An antibody Fv against a DUF1795 domain-containing protein

Our starting design was an antibody Fv that sat with its VH loops around a loop of the target and its VL against a neighbouring helix and strand. The target was a DUF1795 domain-containing protein from Bacillaceae. Every structure and outcome here came from computation, not from an assay.

Target sequence: MLDEVDRTNFNVLVESLPEEMTLDEYISLATSNTGFEYLSNENYTVDGQEWNEVVSLNHQEGTKLNQRTFMIGTDVYIFSYASLPENYDKHIEVFESITDSVAIQ

Starting design: VH: EVQLVESGGGLVQPGGSLRLSCAASGFPFFGNGMHWVRQAPGKGLEWVGALYSSGTTYYNSNLKSRFTISRDTSKNTVYLQMNSLRAEDTAVYYCARHTLWGGFYLIEYWGQGTLVTVSS VL: DIQMTQSPSSLSASVGDRVTITCRASESIDHALSWYQQKPGKAPKLLIYNALFLRSGVPSRFSGSGSGTDFTLTISSLQPEDFATYYCKQDYDSSLTFGQGTKVEIK

Predicted starting complex, target first:
């Protein structure tokens, strides 16, 4: 299977948590102590599944990030888009389309 | 796949200089930074410094006056310039790459290391 | 600079033992701590990041806990391939520091 996220400077990762936590608890932990400038942090729902979207600037790397996250049990699914800030708008709609189409059973 | 290859190690006299290179390939994530970490024979790991993709550098405070990290902007190569070398600088020098996973920096890709020996 | 102190410096254990290694930071680093395994002649391998999270491909017998100044790496049932030296590293400050290491030896 083709890894489409890697070819478009996307990545998808799955983390298995040592214990259950809420999406809000996970996002609070994942966004603490990063040194990023957070532009937005919002929860939303797609087909009954709760997601989080964080948009941030990583000044140490000079990048702008969009990260979309949901959880199933103790598994966390994180979709990350990273670009130079001036290039962010060029491909963000592809990232949004892909993550909006994720089918969750 | 990420590959990191250090080169430029060898024998050098005290007070001498040496430039190490770290050639990188197979970037899995945009905007990654590079680190140098050293290990004296039989001793623990010591962080030397880092160069982030923005160009920002950070150094171990004990080494900052003698060591400089730079890159060739046209290549995937990072350098460690070491000046005024001392016997205690004898070590294997690793380069390592950090990546962003879920908002966390992971230093997980390491080269094989290159040995620097500072001896009369 | 933030100093990281590991305990013990070395330990002897048998296959199947539960092994616990601690790391103490000189000031609070929240969860900004990583654990590494290193075998002789090899580069370090990342095991645990942000104190709690297991890196993909690392066996589930490894776990991390703690926050603030006191952190623990646990191996629930030691395997032959786990005899190695373990390092903590703080990720809180831009000037990173490692602990001095803990050597886990066969008993």
């Amino acid at each position: 299977m083709l890894d489409e996220v890697d070819r478009t400077n996307f990545n998808v990762l799955v983390e298995s948590l040592p214990e259950e936590m809420t999406l809000d608890e996970y996002i609070s932990l994942a966004t603490s102590n990063t040194g990023f400038e957070y532009l937005s942090n919002e929860n939303y729902t797609v087909d009954g599944q709760e997601w989080n979207e964080v948009v941030s600037l990583n000044h140490q790397e000079g990048t702008k990030l969009n990260q979309r996250t949901f959880m199933i049990g103790t598994d966390v699914y994180i979709f990350s888009y990273a670009s130079l800030p001036e290039n962010y708008d060029k491909h963000i709609e592809v990232f949004e389309s892909i993550t909006d189409s994720v089918a969750i059973q | 796949e990420v590959q990191l290859v250090e080169s430029g190690g060898g024998l050098v006299q005290p007070g001498g200089s040496l430039r190490l290179s770290c050639a990188a390939s197979g970037f899995p994530f945009f905007g990654n930074g590079m680190h140098w970490v050293r290990q004296a024979p039989g001793k623990g790991l010591e962080w030397v410094g880092a160069l982030y993709s923005s160009g920002t550098t950070y150094y171990n405070s004990n080494l900052k006056s003698r060591f400089t990290i730079s890159r060739d902007t046209s290549k995937n190569t990072v350098y460690l310039q070491m000046n005024s070398l001392r016997a205690e600088d004898t070590a294997v020098y690793y380069c390592a790459r950090h990546t962003l996973w879920g908002g966390f920096y992971l230093i997980e890709y390491w080269g094989q290391g290159t040995l620097v020996t500072v001896s009369s | 600079d933030i100093q990281m102190t590991q305990s013990p410096s070395s330990l002897s254990a048998s296959v199947g033992d539960r092994v616990t290694i601690t790391c103490r930071a000189s000031e609070s680093i929240d969860h900004a701590l990583s654990w590494y395994q290193q075998k002789p002649g090899k580069a370090p391998k990342l095991l645990i990041y942000n104190a709690l999270f297991l890196r993909s491909g690392v066996p589930s017998r490894f776990s991390g806990s703690g926050s603030g100044t006191d952190f623990t790496l646990t191996i629930s049932s030691l395997q032959p391939e786990d005899f190695a030296t373990y390092y903590c590293k703080q990720d809180y400050d831009s000037s990173l520091t490692f602990g001095q290491g803990t050597k886990v030896e066969i008993k």

Numbering runs sequentially along each chain; binder residues carry VH or VL, and all others are the target's. At the start, VH Gly33, Ser53 and His98 hydrogen-bonded to Glu61 in the target loop, while VH Ser54 and Tyr58 bonded to Gln60. CDR-H3 lay against Leu13, Ala30, Phe36 and Leu65, and VL touched Glu15, Leu29 and Asn33. Each round mutated the best design so far, the template, and was compared with it.

Round 1. Changing VH Ser53 to Asp and VH Ser54 to Leu was expected to weaken the complex. These CDR-H2 serines had hydrogen-bonded to Glu61 and the Gln60 backbone, respectively, and the variant could not be placed reliably. Larger side chains may have crowded the turn, and Asp could have repelled Glu61, but the two mutations were not separated.

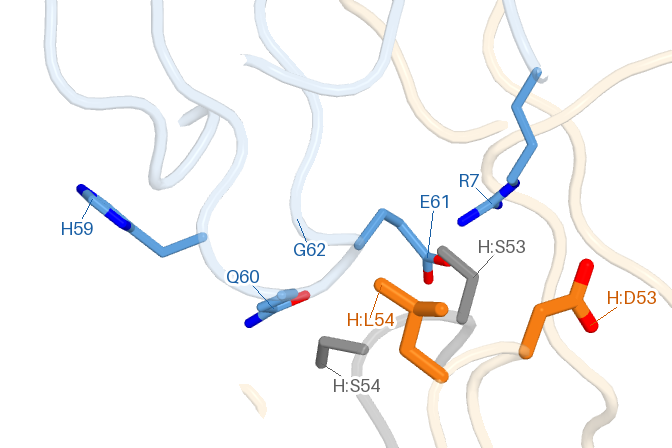
VH Ser53 to Asp and Ser54 to Leu near Gln60 and Glu61, with old side chains gray, new ones orange and target residues blue. Throughout, dashed lines are the polar contacts of just the one model drawn; only those that persist from model to model count as bonds in the text.

Round 2. With VH Phe30 to Pro and VH Tyr52 to Arg, predicted binding was impaired. VH Phe30 in CDR-H1 had rested on Thr63, Ser83 and Leu84, and VH Tyr52 in CDR-H2 on Gln60 and Glu61. The new position on the target was uncertain, so lost tyrosine packing and a backbone constrained by proline both remained possible causes.

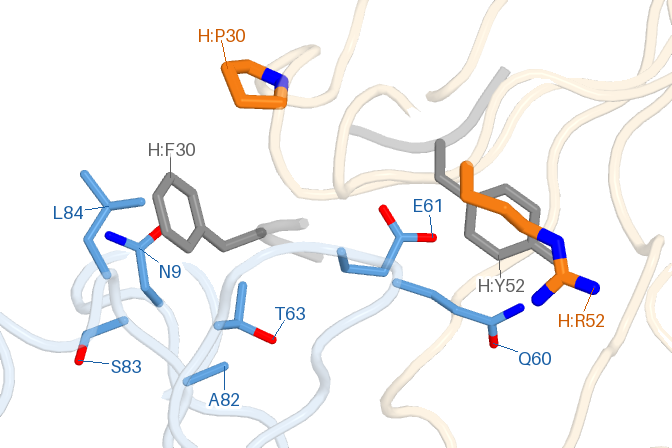
VH Phe30 to Pro and Tyr52 to Arg, overlaid on the template's pose near Gln60, Glu61, Thr63 and Leu84.

Round 3. VH Gly33 to Tyr, in CDR-H1, weakened modelled binding. Glycine had bonded to Glu61 through its backbone, whereas the variant found no dependable pose. So close an approach probably left no room for a ring.

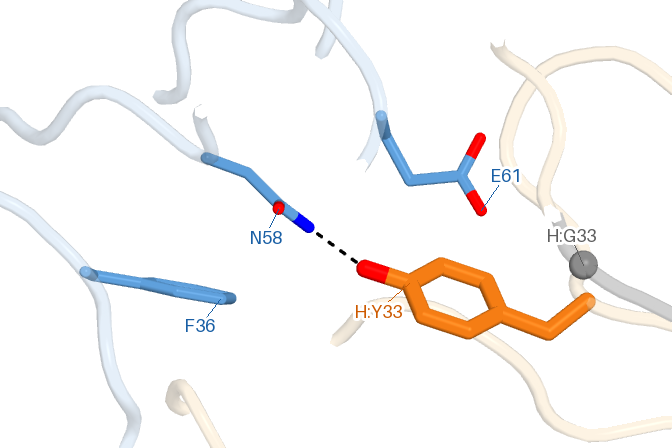
VH Gly33 to Tyr beside Phe36, Asn58 and Glu61.

Round 4. After VH Phe104 to His and VL Phe53 to Ile, predicted affinity improved over the template. In CDR-H3, phenylalanine had simply leaned on Ala30. In a shifted pose, histidine hydrogen-bonded to Asn58, Gln60 and the Thr34 backbone, and packed against Gly35, Phe36 and Gln60, while VH Tyr105 gave up Phe36 and Asn58. VL Ile53 in CDR-L2 kept its predecessor's contacts with Leu17, Tyr26 and Leu29. A ring able to hydrogen-bond plausibly suited these polar surroundings, though neither mutation was tested alone. Both entered the template.

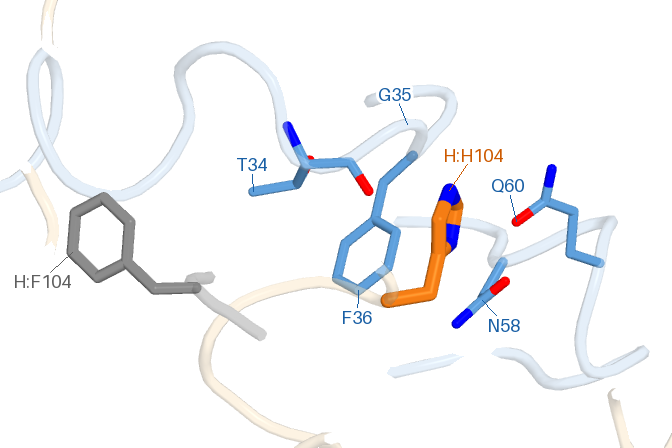
VH Phe104 to His near Thr34, Phe36, Asn58 and Gln60, with the old binder overlaid on the new pose.

Round 5. VH Ser53 to Met was a large loss for predicted binding. Serine had been bonded to both the backbone and side chain of Glu61; with methionine, no convincing complex emerged. Since methionine is uncharged, bulk looked the likelier problem.

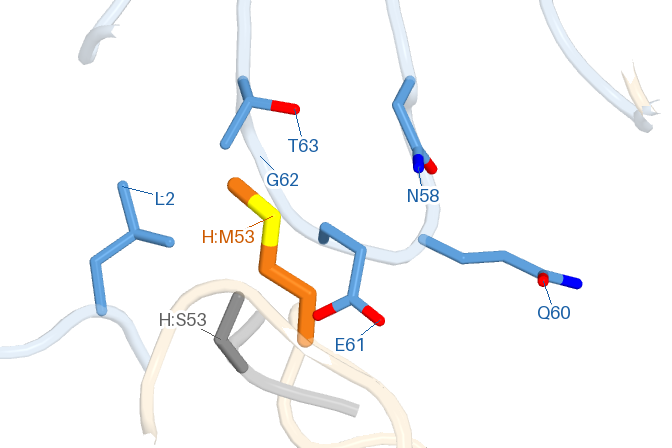
VH Ser53 to Met, overlaid on the template's pose near Gln60, Glu61 and Gly62.

Round 6. VH Ser54 to Met was expected to weaken the complex severely. Serine had held the Gln60 backbone through both its own backbone and its hydroxyl, and had touched Glu61. The variant's placement was unreliable, perhaps because a long side chain without a hydroxyl fitted this close pairing poorly.

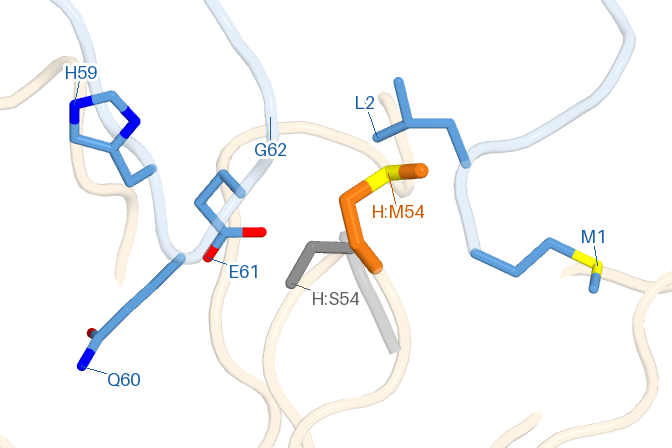
VH Ser54 to Met, overlaid on the template's pose near His59, Gln60 and Glu61.

Round 7. Binding-wise, the variant with VH Ser53 to His and VL Arg55 to Trp was predicted to be badly impaired. The template had the serine's bonds to Glu61 and a salt bridge from VL Arg55, in CDR-L2, to Glu15. No trustworthy pose replaced it. Crowding at Glu61, removal of the positive charge, or both could have been responsible.

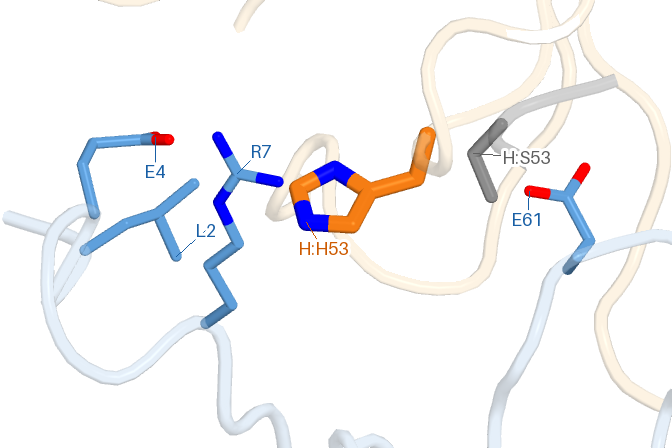
VH Ser53 to His near Leu2, Glu4, Arg7 and Glu61.

Round 8. VH Trp101 to Glu, in CDR-H3, sharply weakened modelled binding. Tryptophan had by then been lying on the strand residues Asn11 and Ser80, and the variant's position was left in doubt. A charged glutamate was probably a poor substitute for a broad ring on that surface.

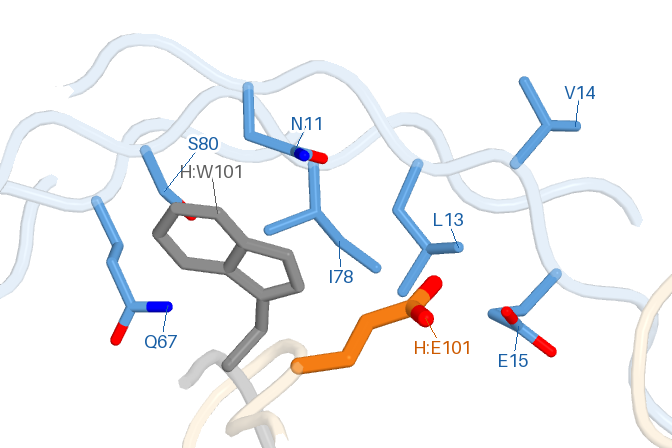
VH Trp101 to Glu, overlaid on the template's pose near Asn11, Leu13 and Ser80.

Round 9. With VH Ser53 to Gly, computed affinity rose above the template's. Glycine gave up the hydroxyl's bonds but kept the backbone bond to Glu61. VH Asn32 gained its own backbone bond to Glu61 and VH Trp101 reached Asn9, although some packing on Gln60, Glu61 and Leu65 disappeared. Apparently space or backbone freedom mattered more here than the hydroxyl. The glycine was carried forward.

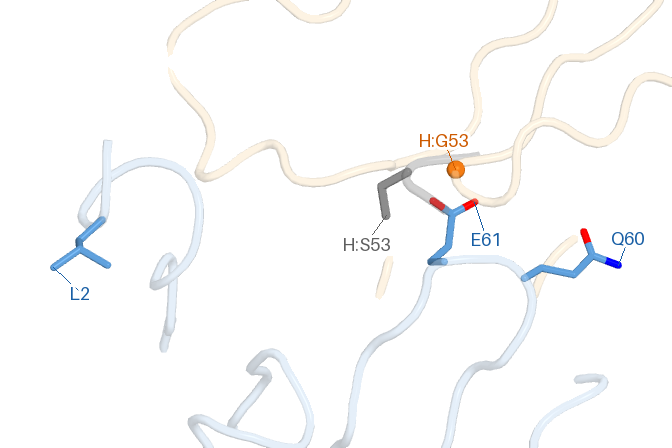
VH Ser53 to Gly beside Gln60 and Glu61.

Round 10. VH Gly103 to Tyr was a predicted gain for binding. This CDR-H3 glycine had only grazed Thr34 and Phe36. As the pose shifted, tyrosine settled between the helix (Tyr26, Ile27, Ala30, Thr31) and the strands (Val54, Gln67, Ile78), hydrogen-bonding to Thr69. VH Gly102 gained a backbone bond to Gln67, VH Trp101 moved from Asn9 and Asn11 to Leu13, and VH Asn32 released Glu61. The ring seemed to fill a largely hydrophobic pocket with a polar partner for its hydroxyl, and it joined the template.

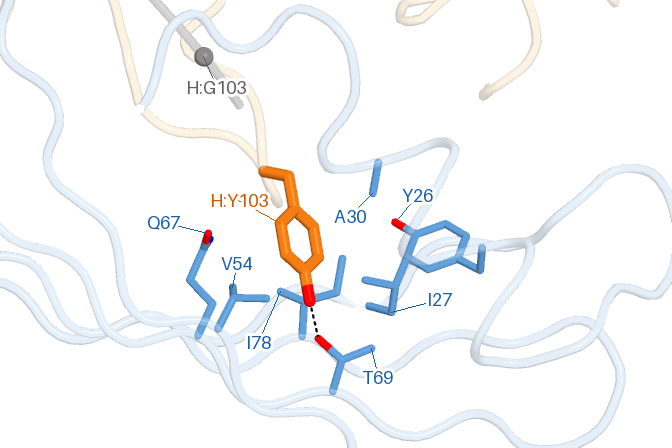
VH Gly103 to Tyr among Tyr26, Ile27, Thr69 and Ile78, with the old binder overlaid on the new pose.

Round 11. Together, VH Phe30 to Ser and VL Ser94 to Asp were expected to strengthen the complex. VH Phe30 now only brushed Arg7, as did its replacement. In CDR-L3, aspartate hydrogen-bonded to Gln60 just as serine had. These contacts did not explain the gain, and neither mutation could be credited individually. Both were kept.

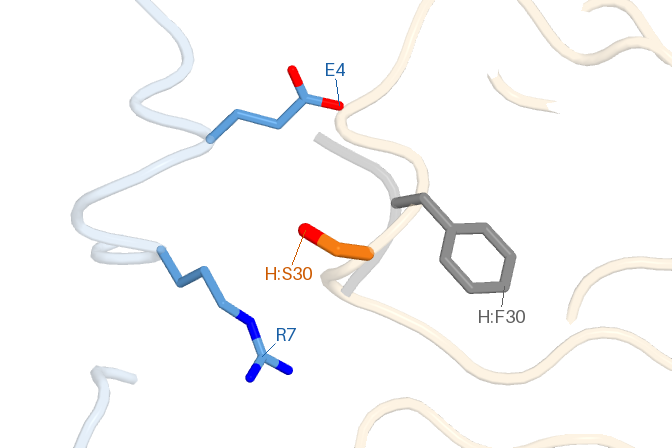
VH Phe30 to Ser near Glu4 and Arg7.

Round 12. Predicted binding of the variant with VH Ser54 to Lys and VH Tyr103 to Glu was greatly impaired. Lysine retained the backbone pairing with Gln60 and touched Gly62, but lacked the hydroxyl's bond. Glutamate left the tyrosine's pocket and hardly reached Asn33 and Thr34; the pose shifted, and VH Gly102 lost Gln67. Emptying the pocket was a likely cost, though the lysine may have contributed.

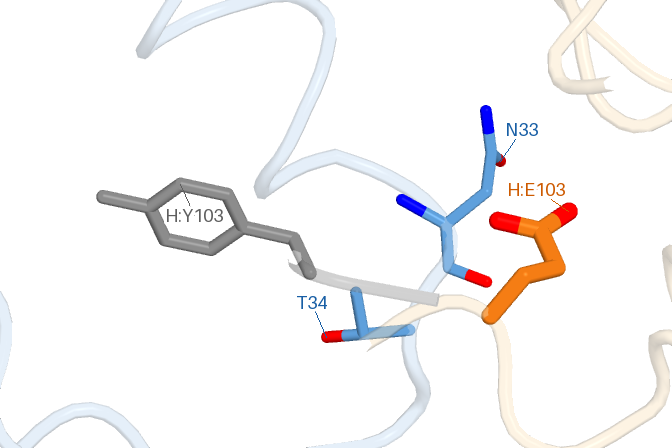
VH Tyr103 to Glu near Asn33 and Thr34, with the old binder overlaid on the new pose.

Round 13. VL Leu52 to Ile, in CDR-L2, left modelled binding about as it was. Leucine had skimmed Pro18 and Leu29; isoleucine packed on Pro18, and VH Tyr58 bonded to Gln60. Exchanging similar hydrophobic side chains at the rim apparently mattered little, and the template kept leucine.

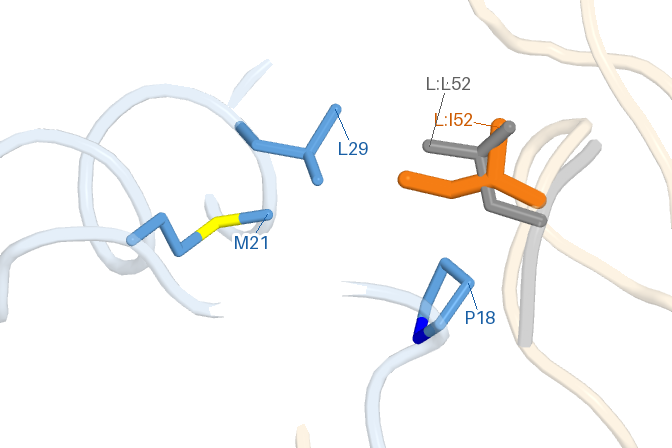
VL Leu52 to Ile near Pro18, Met21 and Leu29.

Round 14. With VH Leu100 to Arg, predicted affinity fell below the template's. The CDR-H3 leucine had packed against Leu65. Arginine instead hydrogen-bonded to Asn9, Asn11 and Ser80, and VH Tyr105 regained Asn58. The extra bonds presumably did not repay the lost hydrophobic contact and the cost of stripping water from a charge.

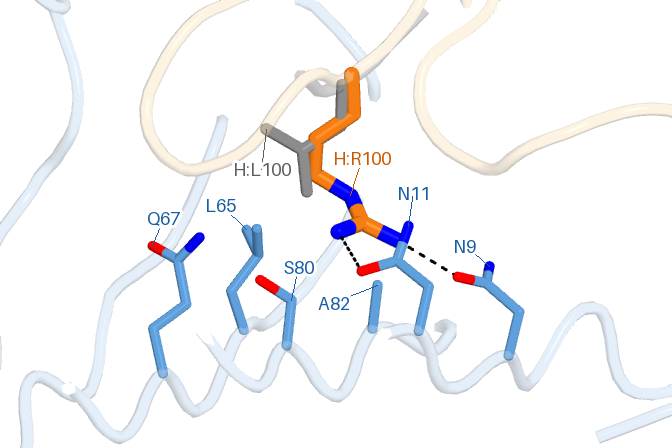
VH Leu100 to Arg near Asn9, Asn11, Leu65 and Ser80.

Round 15. VH Tyr52 to Ser with VL Asp94 to Asn was a computed loss for binding. Tyrosine had covered Gln60 and Glu61, whereas serine reached only Gln60, bonding to its backbone. Asparagine lost the aspartate's hydrogen bond and scarcely met Gln60. Either change could have loosened the hold on this loop.

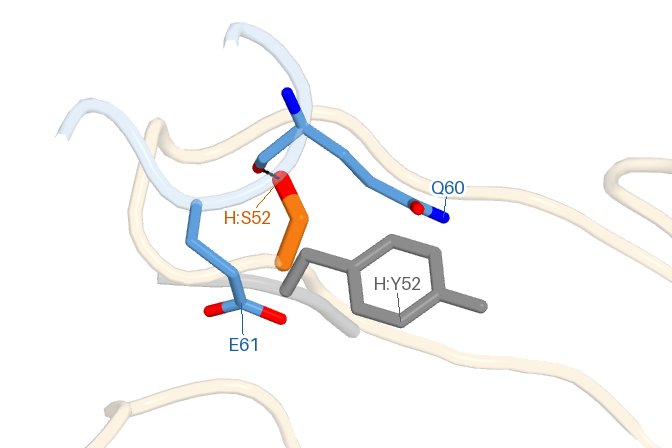
VH Tyr52 to Ser beside Gln60 and Glu61.

Round 16. VH Gly53 to Val and VL Leu52 to Arg were expected to weaken the complex greatly. Glycine had bonded to Glu61, and leucine had lain lightly by Pro18 and Leu29. The binder adopted a different pose, in which neither new residue held a lasting contact. Crowding by valine would fit the earlier results at VH 53, but arginine's share was unknown.

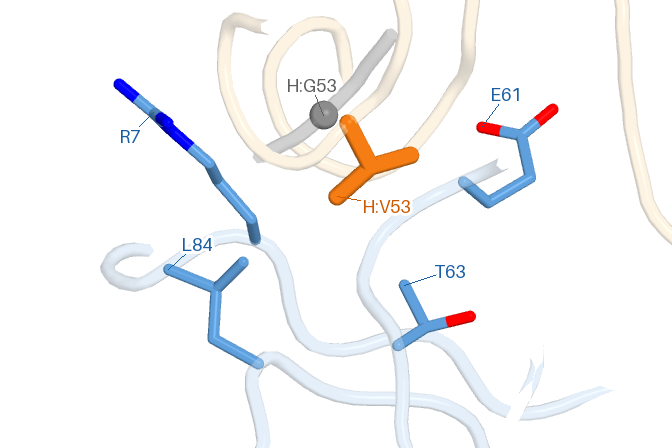
VH Gly53 to Val near Arg7, Glu61 and Thr63, with the old binder overlaid on the new pose.

The best design came from round 11, with a confidently modelled interface and far better predicted binding than the start. It carried VH Ser30, Gly53, Tyr103 and His104, plus VL Ile53 and Asp94.

Final design: VH: EVQLVESGGGLVQPGGSLRLSCAASGFPFSGNGMHWVRQAPGKGLEWVGALYGSGTTYYNSNLKSRFTISRDTSKNTVYLQMNSLRAEDTAVYYCARHTLWGYHYLIEYWGQGTLVTVSS VL: DIQMTQSPSSLSASVGDRVTITCRASESIDHALSWYQQKPGKAPKLLIYNALILRSGVPSRFSGSGSGTDFTLTISSLQPEDFATYYCKQDYDDSLTFGQGTKVEIK

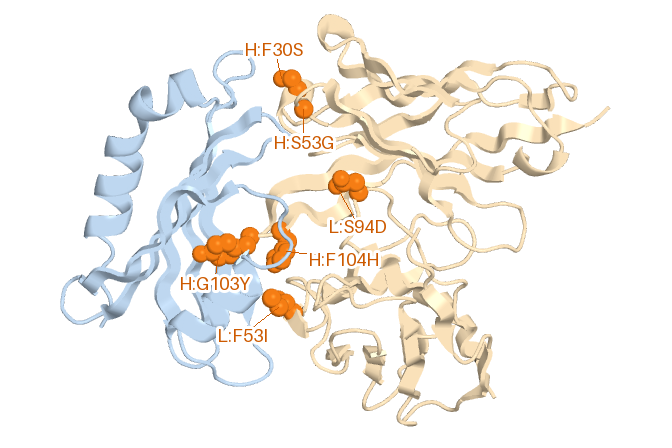
The final complex, with the target pale blue, the binder pale orange and side chains changed from the start as orange spheres.

What did this target want? The predictions favored a close hold on the Gln60 and Glu61 loop: glycines at VH 33 and 53 presenting their backbones, a small hydroxyl at VH 54, and the VH Tyr52 ring alongside, supported by hydrogen bonds from VH His98 and VL Asp94. Between the helix and strands they favored tyrosine at VH 103, with hydrophobic VH Leu100 on Leu65 and aromatic VH Trp101 on Leu13. VH His104, which ended up bonded to the Ala30 backbone, and the VL contacts with Glu15, Leu29 and Asn33 rounded out the site. They disfavored bulk at VH 33, 53 and 54, and charge at VH 100, 101 and probably 103, even where, as at VH 100, it brought new hydrogen bonds.